# Editing a minibinder against a Streptomyces ADF family protein

The target, an actin-binding ADF family protein from Streptomyces: MSSSASIHEGVPEAGRGIKTEHAYRFVTFKFTDDLEQIVVEEKGEREVTYDAFVAALPQDQVRFALYDFETTTADDRSIAKIVLIAWTPDSAPLKEKMLLASSREALKDALGIAGSIEIQATHTHEIGRKAIEDQVLDSSRD

The starting minibinder, 65 residues long: QDFFDRYDMRDLARNVLKNYRFPNREAMREFLYEFLQEFREYMPFSEENRRELEAFRRVFEERLQ

Structure prediction before any mutation:
Amino acid sequence: MSSSASIHEGVPEAGRGIKTEHAYRFVTFKFTDDLEQIVVEEKGEREVTYDAFVAALPQDQVRFALYDFETTTADDRSIAKIVLIAWTPDSAPLKEKMLLASSREALKDALGIAGSIEIQATHTHEIGRKAIEDQVLDSSRD
Amino acid sequence: QDFFDRYDMRDLARNVLKNYRFPNREAMREFLYEFLQEFREYMPFSEENRRELEAFRRVFEERLQ
């Protein structure tokens, strides 16, 4: 009897691809149909816009996503932060919502993302570009 | 095998309450109701099954009160 889904071996590799190699703009993760495992779904190219990423999120399933969010501070300094998004639309199955909540820490451990910005969203307006940018700018104040 | 056989219901309930954002108590209550409906559909009556259901319910009800 388990307390979280298992993590497919491709997940840490995708995490390194976005965090360290800066190969992707985003990576999405989904549960397998049997709800036993978290797997990589998509590795998004650097040219994909944030609005396009959000628009592609499914309305009937949960997802985790890492997004490499770039912006510029008021004093013209470029910054980038990895954001973890837990996408939980109202129409997603109950079992997926439960597993997302219980698997979050295992996923974070596998991705090696301590201290990353984390947000759960049920509606796309909760993760609009401005909302995320504000959090990224706030987290960059040292 | 079945979701309810694979996962510990008390751990799931606690993790939902810890890591899942609900906009209000009614959303939490609706979530609990949906879980109870799905649990009954997929599990035969047994003492173990009834005990797991009550454990899940108790964790949520403590938060809802």

The site centres on a target helix that presents hydrophobic Leu94, Met98, Leu99 and Ala101 among polar Lys95, Lys97 and Ser102. Around it lie the target's serine-rich N-terminus, a loop containing Leu35 and a strand bearing Gln120. The binder meets this surface with its loops and three helices. All structures and binding outcomes here are computed, not measured.

Each design is compared with the baseline, the best sequence so far.

## F4D and Y7W

For the F4D and Y7W variant, predicted binding strength shrinks sharply. In the binder's opening loop, Phe4 rests against target Lys95, whereas Asp4 finds no lasting partner. Trp7 still meets target Leu99 but loses the tyrosine's contacts with Ser2 and Ser4 and its hydrogen bond to the Leu35 backbone. Either edit could be responsible, and neither is kept.

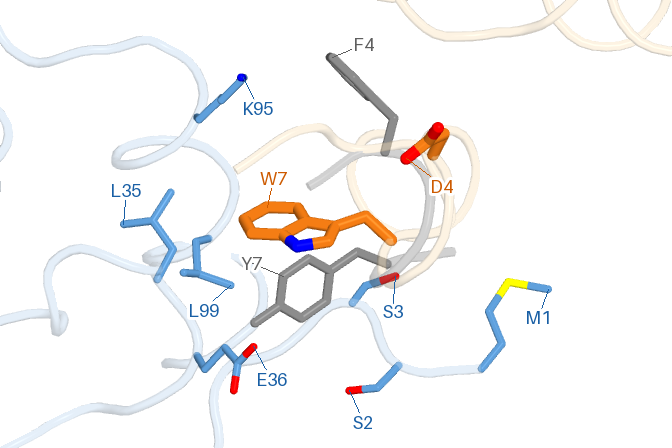
F4D and Y7W near target Leu35, Lys95 and Leu99, with old side chains gray, new ones orange and target residues blue. These views use one predicted model apiece and draw its polar contacts as dashes; the text follows the consensus of the predictions, so the two can differ.

## F35Y

If F35Y is engineered into the second helix, the target is predicted to find the binder an essentially unchanged partner. The ring keeps target Met98 and loses Leu94, while binder Asn15 gains a possibly compensating hydrogen bond to target Ser102. Phe35 stays.

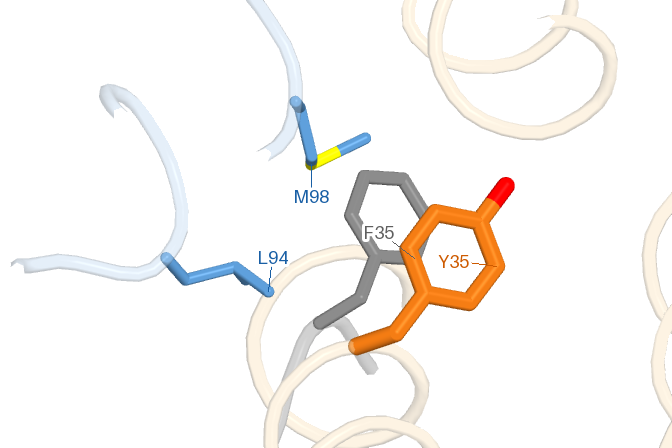
F35Y beside target Leu94 and Met98.

## F3Y

Given F3Y, the model expects diminished binding. Binder Phe3 nestles among target Leu35, Lys95, Met98 and Leu99, but tyrosine holds only Lys95 and Leu99. Its hydroxyl may fit poorly in this largely greasy patch, and the edit is dropped.

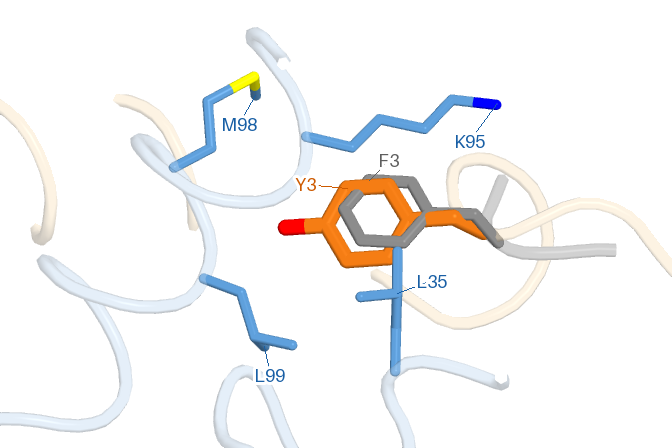
F3Y among target Leu35, Lys95, Met98 and Leu99.

## L12M

In our computational screen, L12M is predicted to strengthen binding. Leu12, on the binder's first helix, only grazes the target, whereas methionine settles against target Met98, Leu99 and Ser102. A longer, unbranched side chain probably reaches across the gap more easily. This becomes the baseline.

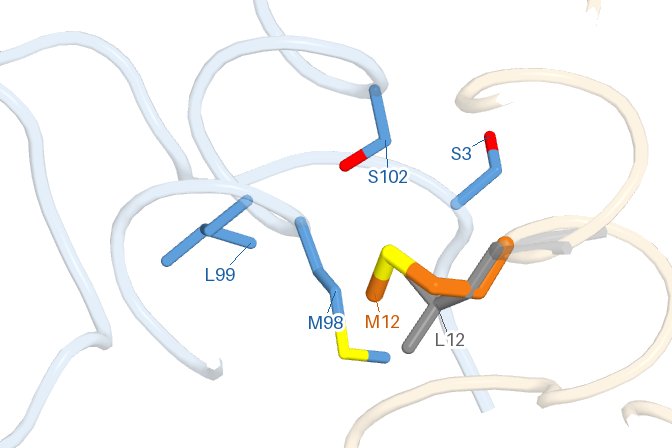
L12M facing target Ser3, Met98, Leu99 and Ser102.

## N15D

For the N15D variant, modelled binding strength grows. Both side chains lie against target Ser102 from the first helix, so the local contact does not explain the gain. Elsewhere, binder Arg6 trades a backbone hydrogen bond with target Ser2 for bonds to the Asp34 and Leu35 backbones. N15D joins L12M in the baseline.

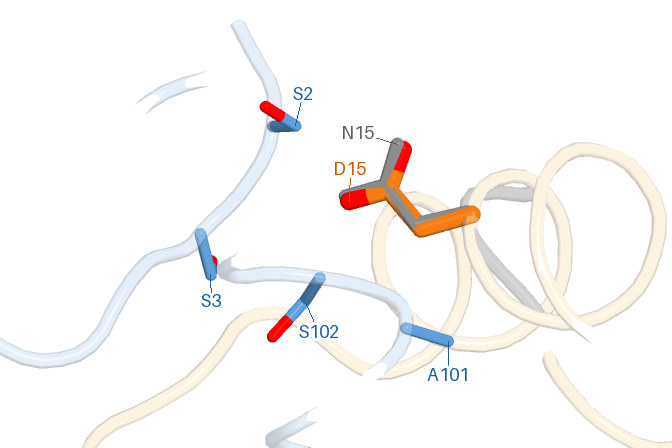
N15D near target Ser3, Ala101 and Ser102.

## M9R and F31W

With M9R and F31W built in, the target is expected to find the binder a much looser partner. On the first helix, Arg9 loses methionine's faint touch on target Met98. On the second, the bulkier Trp31 keeps target Leu94 and Met98 but loses Lys97. The effects of added charge and bulk cannot be separated, and both edits are discarded.

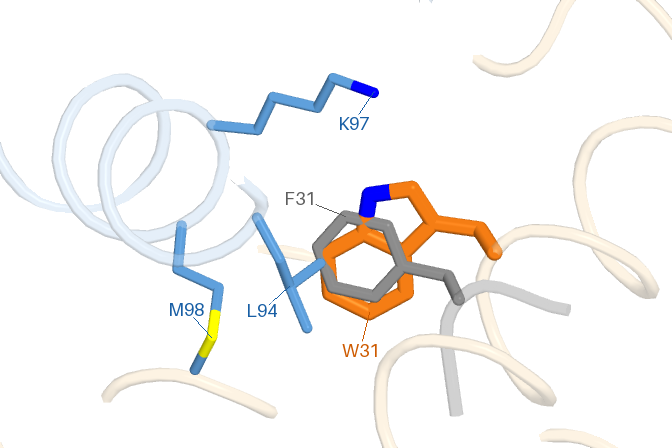
F31W beside target Leu94, Lys97 and Met98.

## L64I

Given L64I, the model expects weaker binding. This third-helix position has no sustained target contact with either side chain. Isoleucine branches near the backbone and suits helices less well, so the cost may arise within the binder's fold. Leu64 stays.

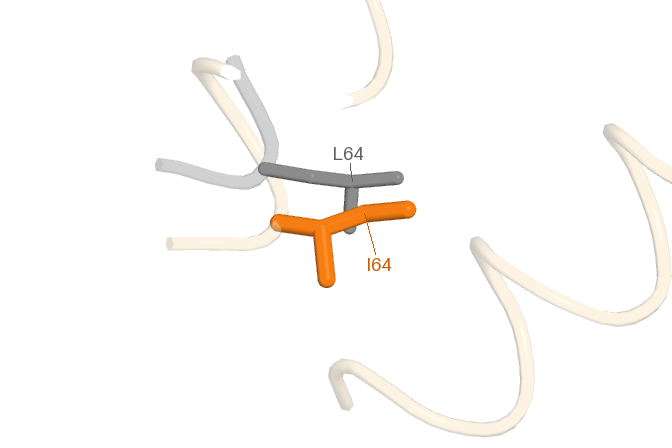
L64I with the old binder overlaid on the new pose and no target residue near enough to draw.

## Y7F and F31D

Our screen predicts that Y7F with F31D greatly weakens binding. Binder Phe7 keeps target Ser3 and Leu99 but loses the hydrogen bond to Leu35. Binder Asp31 forms a salt bridge with target Lys97, giving up the ring's packing against Leu94, Lys97 and Met98. A charge pair is plausibly poor payment for that hydrophobic cover, although the edits are not separated here. Neither is kept.

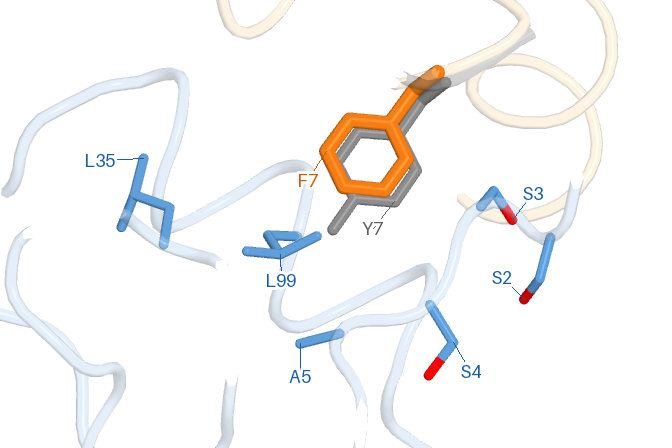
Y7F near target Ser3, Leu35 and Leu99.

## Y7H and Y20I

For the Y7H and Y20I variant, predicted binding strength persists. Binder His7 retains only target Ser3. Ile20, in the loop after the first helix, keeps target Lys97 and Ala101 but loses Thr88. New packing of binder Asp15 against target Ala101, and binder Asn19 against target Arg104, may offset these losses. The baseline stands.

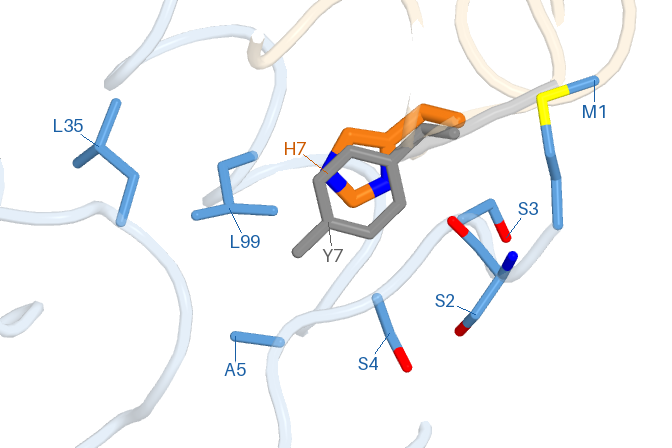
Y7H near target Ser3, Leu35 and Leu99.

## F35Y alongside L12M and N15D

If F35Y is engineered into the current baseline, the binder is predicted to be a far looser partner. Either ring touches target Met98, but binder Arg6 loses its hydrogen bonds to target Asp34 and Leu35. Those bonds appear with N15D, which may explain why a previously neutral edit is now costly. Phe35 stays.

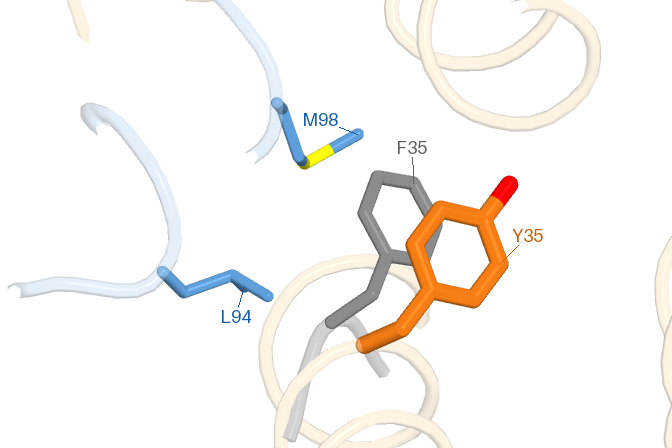
F35Y with target Leu94 and Met98.

## F3M and D5G

Given F3M and D5G, the model expects improved binding. Binder Met3 keeps target Lys95, Met98 and Leu99 while releasing Leu35, and binder Phe4 gains target Met98. Position 5 has no stable contact before or after. Flexible methionine, glycine's backbone freedom or both may help the loop settle. Both edits enter the baseline.

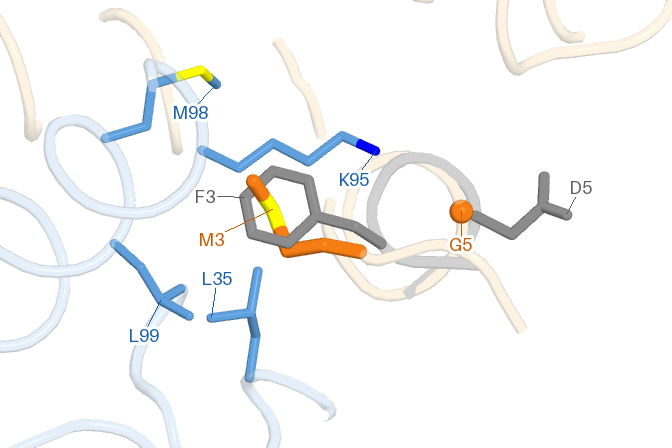
F3M and D5G with target Leu35, Lys95, Met98 and Leu99.

## D2K

In our screen, D2K is predicted to weaken binding. Asp2, in the binder's opening loop, forms a salt bridge with target Lys95. Reversing the charge removes it and supplies no replacement, which likely accounts for the loss. Asp2 stays.

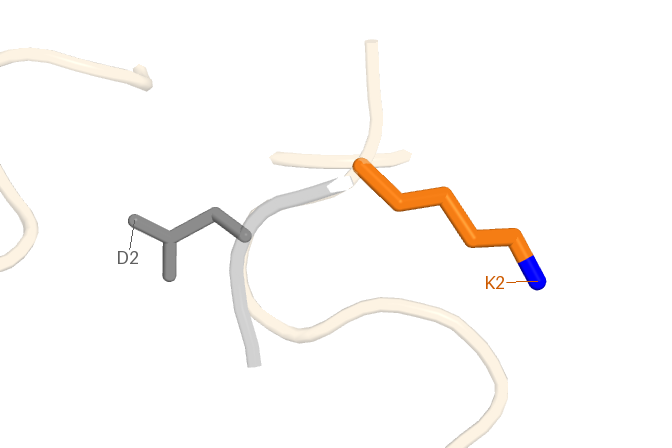
D2K with the old binder overlaid on the new pose and no target residue within drawing range.

## D11P

For the D11P variant, computed binding strength shrinks. Binder Asp11 only brushes target Met1 and Ser3, and proline loses even that. Lacking a backbone amide hydrogen, proline may also disturb the first helix. The edit is dropped.

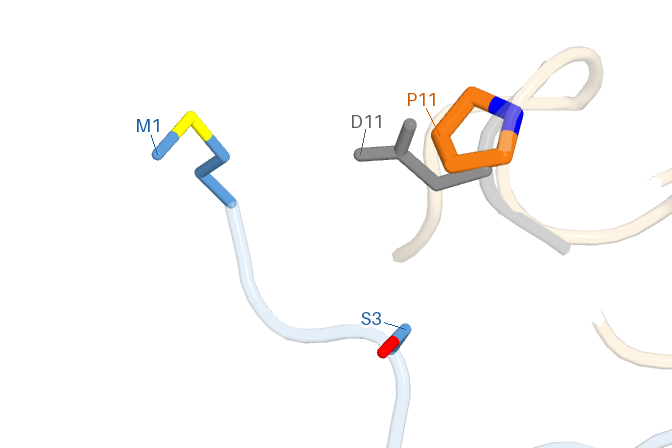
D11P near target Met1 and Ser3.

## R21H

With R21H built in, the target is expected to find the binder much the same partner. Both loop residues lean on target Gln120 and hydrogen-bond to it through their own backbone, which probably makes the side chain exchangeable. The baseline keeps Arg21.

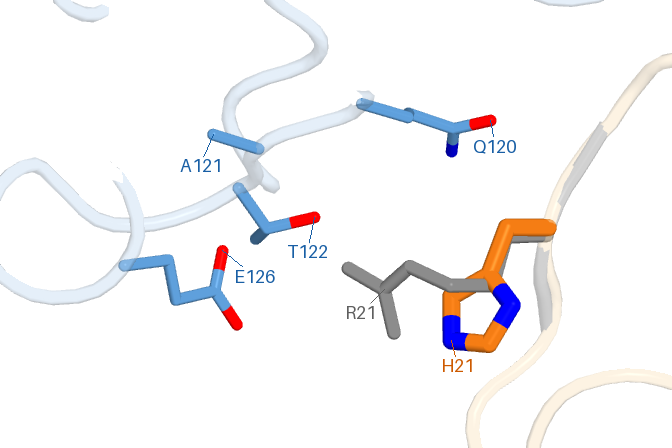
R21H beside target Gln120, Thr122 and Glu126.

## N19F

Given N19F, the model expects greatly diminished binding. Asn19, at the end of the binder's first helix, hydrogen-bonds to the target's Ala101 backbone and, through its own backbone, to Arg104. Phenylalanine reaches further, adding target Ala86, Leu100 and Gln120, but those bonds vanish, as does binder Asp2's distant salt bridge. The ring may shift the whole binder. Asn19 stays.

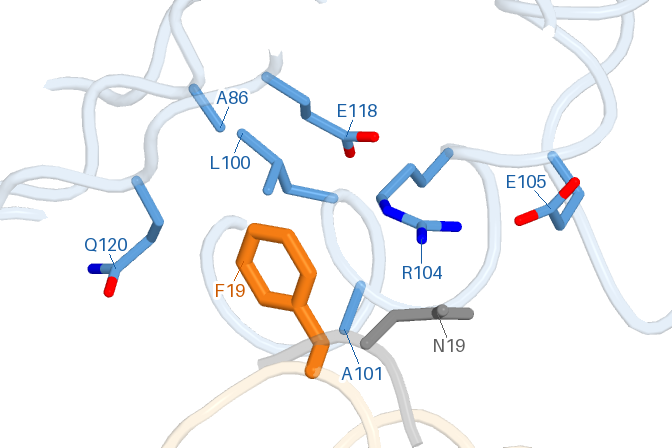
N19F among target Ala86, Leu100, Ala101, Arg104 and Gln120.

## M3S

Our screen predicts that M3S weakens binding. Binder Ser3 makes a backbone hydrogen bond to target Lys95 but gives up methionine's packing against Lys95, Met98 and Leu99. Serine seems too small and polar for this patch, so Met3 stays.

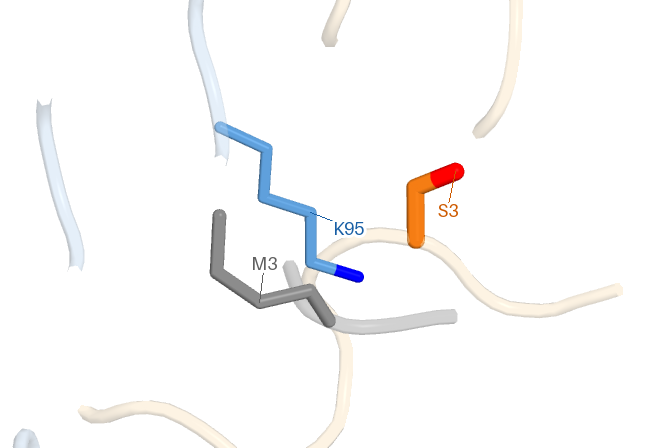
M3S near target Lys95, with the old binder overlaid on the new pose.

## D15Q

For the D15Q variant, predicted binding strength holds steady. Binder Gln15 keeps target Ser102 but loses aspartate's hydrogen bond to target Ser3. Neither that bond nor the negative charge appears essential. The baseline retains Asp15.

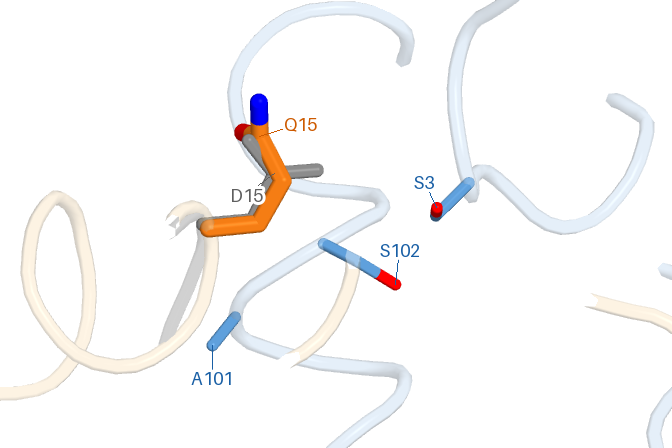
D15Q near target Ser3, Ala101 and Ser102.

## Y7F

If Y7F alone is engineered in, the binder is predicted to be an equivalent partner. The ring still lies against target Ser3, Ser4 and Leu99, losing only a hydrogen bond to the Ser4 backbone. The hydroxyl looks dispensable, which points to F31D as the likelier problem in the earlier pair, though the baseline differs. Tyr7 stays.

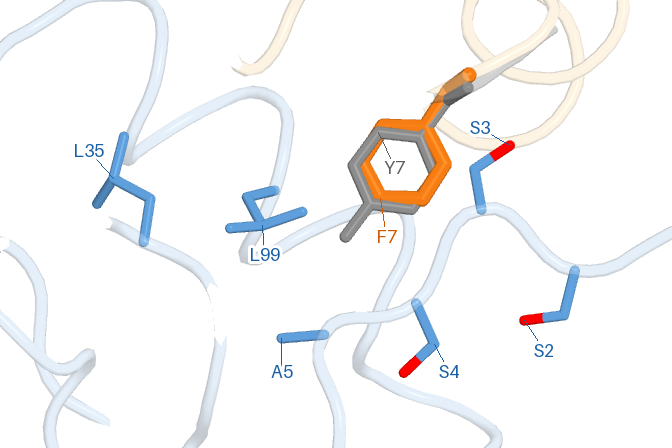
Y7F against target Ser3, Ser4 and Leu99.

## Y20E

Given Y20E, the model expects far weaker binding. Binder Tyr20 spans target Thr88, Lys97, Ala101 and Gln120. With glutamate, the binder cannot be placed reliably, so its new contacts are unknown. Since isoleucine is tolerated here alongside Y7H, the position probably needs nonpolar bulk. The edit is dropped.

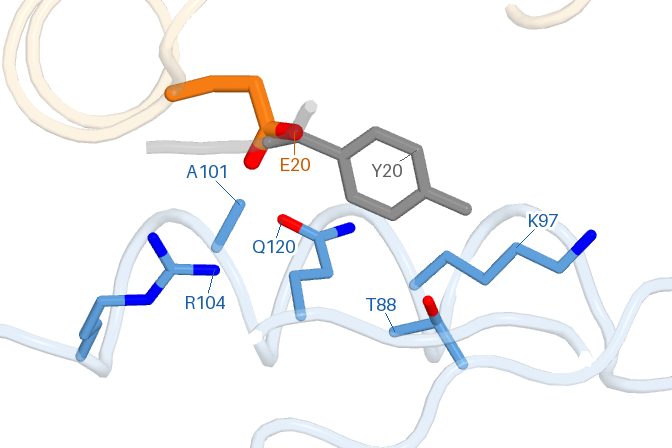
Y20E with target Thr88, Lys97, Ala101 and Gln120.

## F3M, D5G, L12M and N15D together

The best design carries these four edits, with a confidently modelled interface and much better predicted binding than the start.

Its sequence: QDMFGRYDMRDMARDVLKNYRFPNREAMREFLYEFLQEFREYMPFSEENRRELEAFRRVFEERLQ

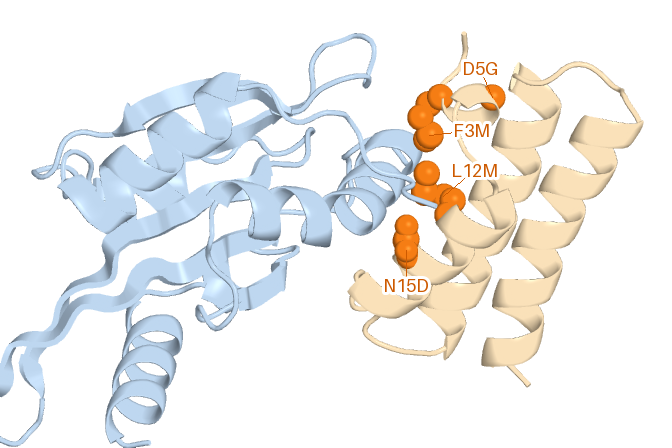
The final complex, with the target pale blue, the binder pale orange and the edited side chains as orange spheres.

## What this target wants

The predictions favor hydrophobic cover around target Met98, supplied by binder Met3, Phe4, Met12, Val16, Phe31, Phe35 and Phe56. Methionine outperforms leucine at position 12, and position 3 prefers a sizeable nonpolar side chain to tyrosine or serine. At the edges, binder position 7 appears to accept a modest aromatic ring, while position 20 seems to need nonpolar bulk.

Among polar contacts, they favor an acid at binder position 2 for target Lys95, and asparagine at 19 for the target's Ala101 backbone. Binder position 15 takes aspartate or glutamine, and 21 takes arginine or histidine.

They argue against an acid at binder position 20, and probably at 4 and 31, as well as lysine at 2, proline at 11, phenylalanine at 19 and isoleucine at 64. Tyrosine at 35 is also best avoided, since it ranges from neutral to very costly depending on the rest of the binder.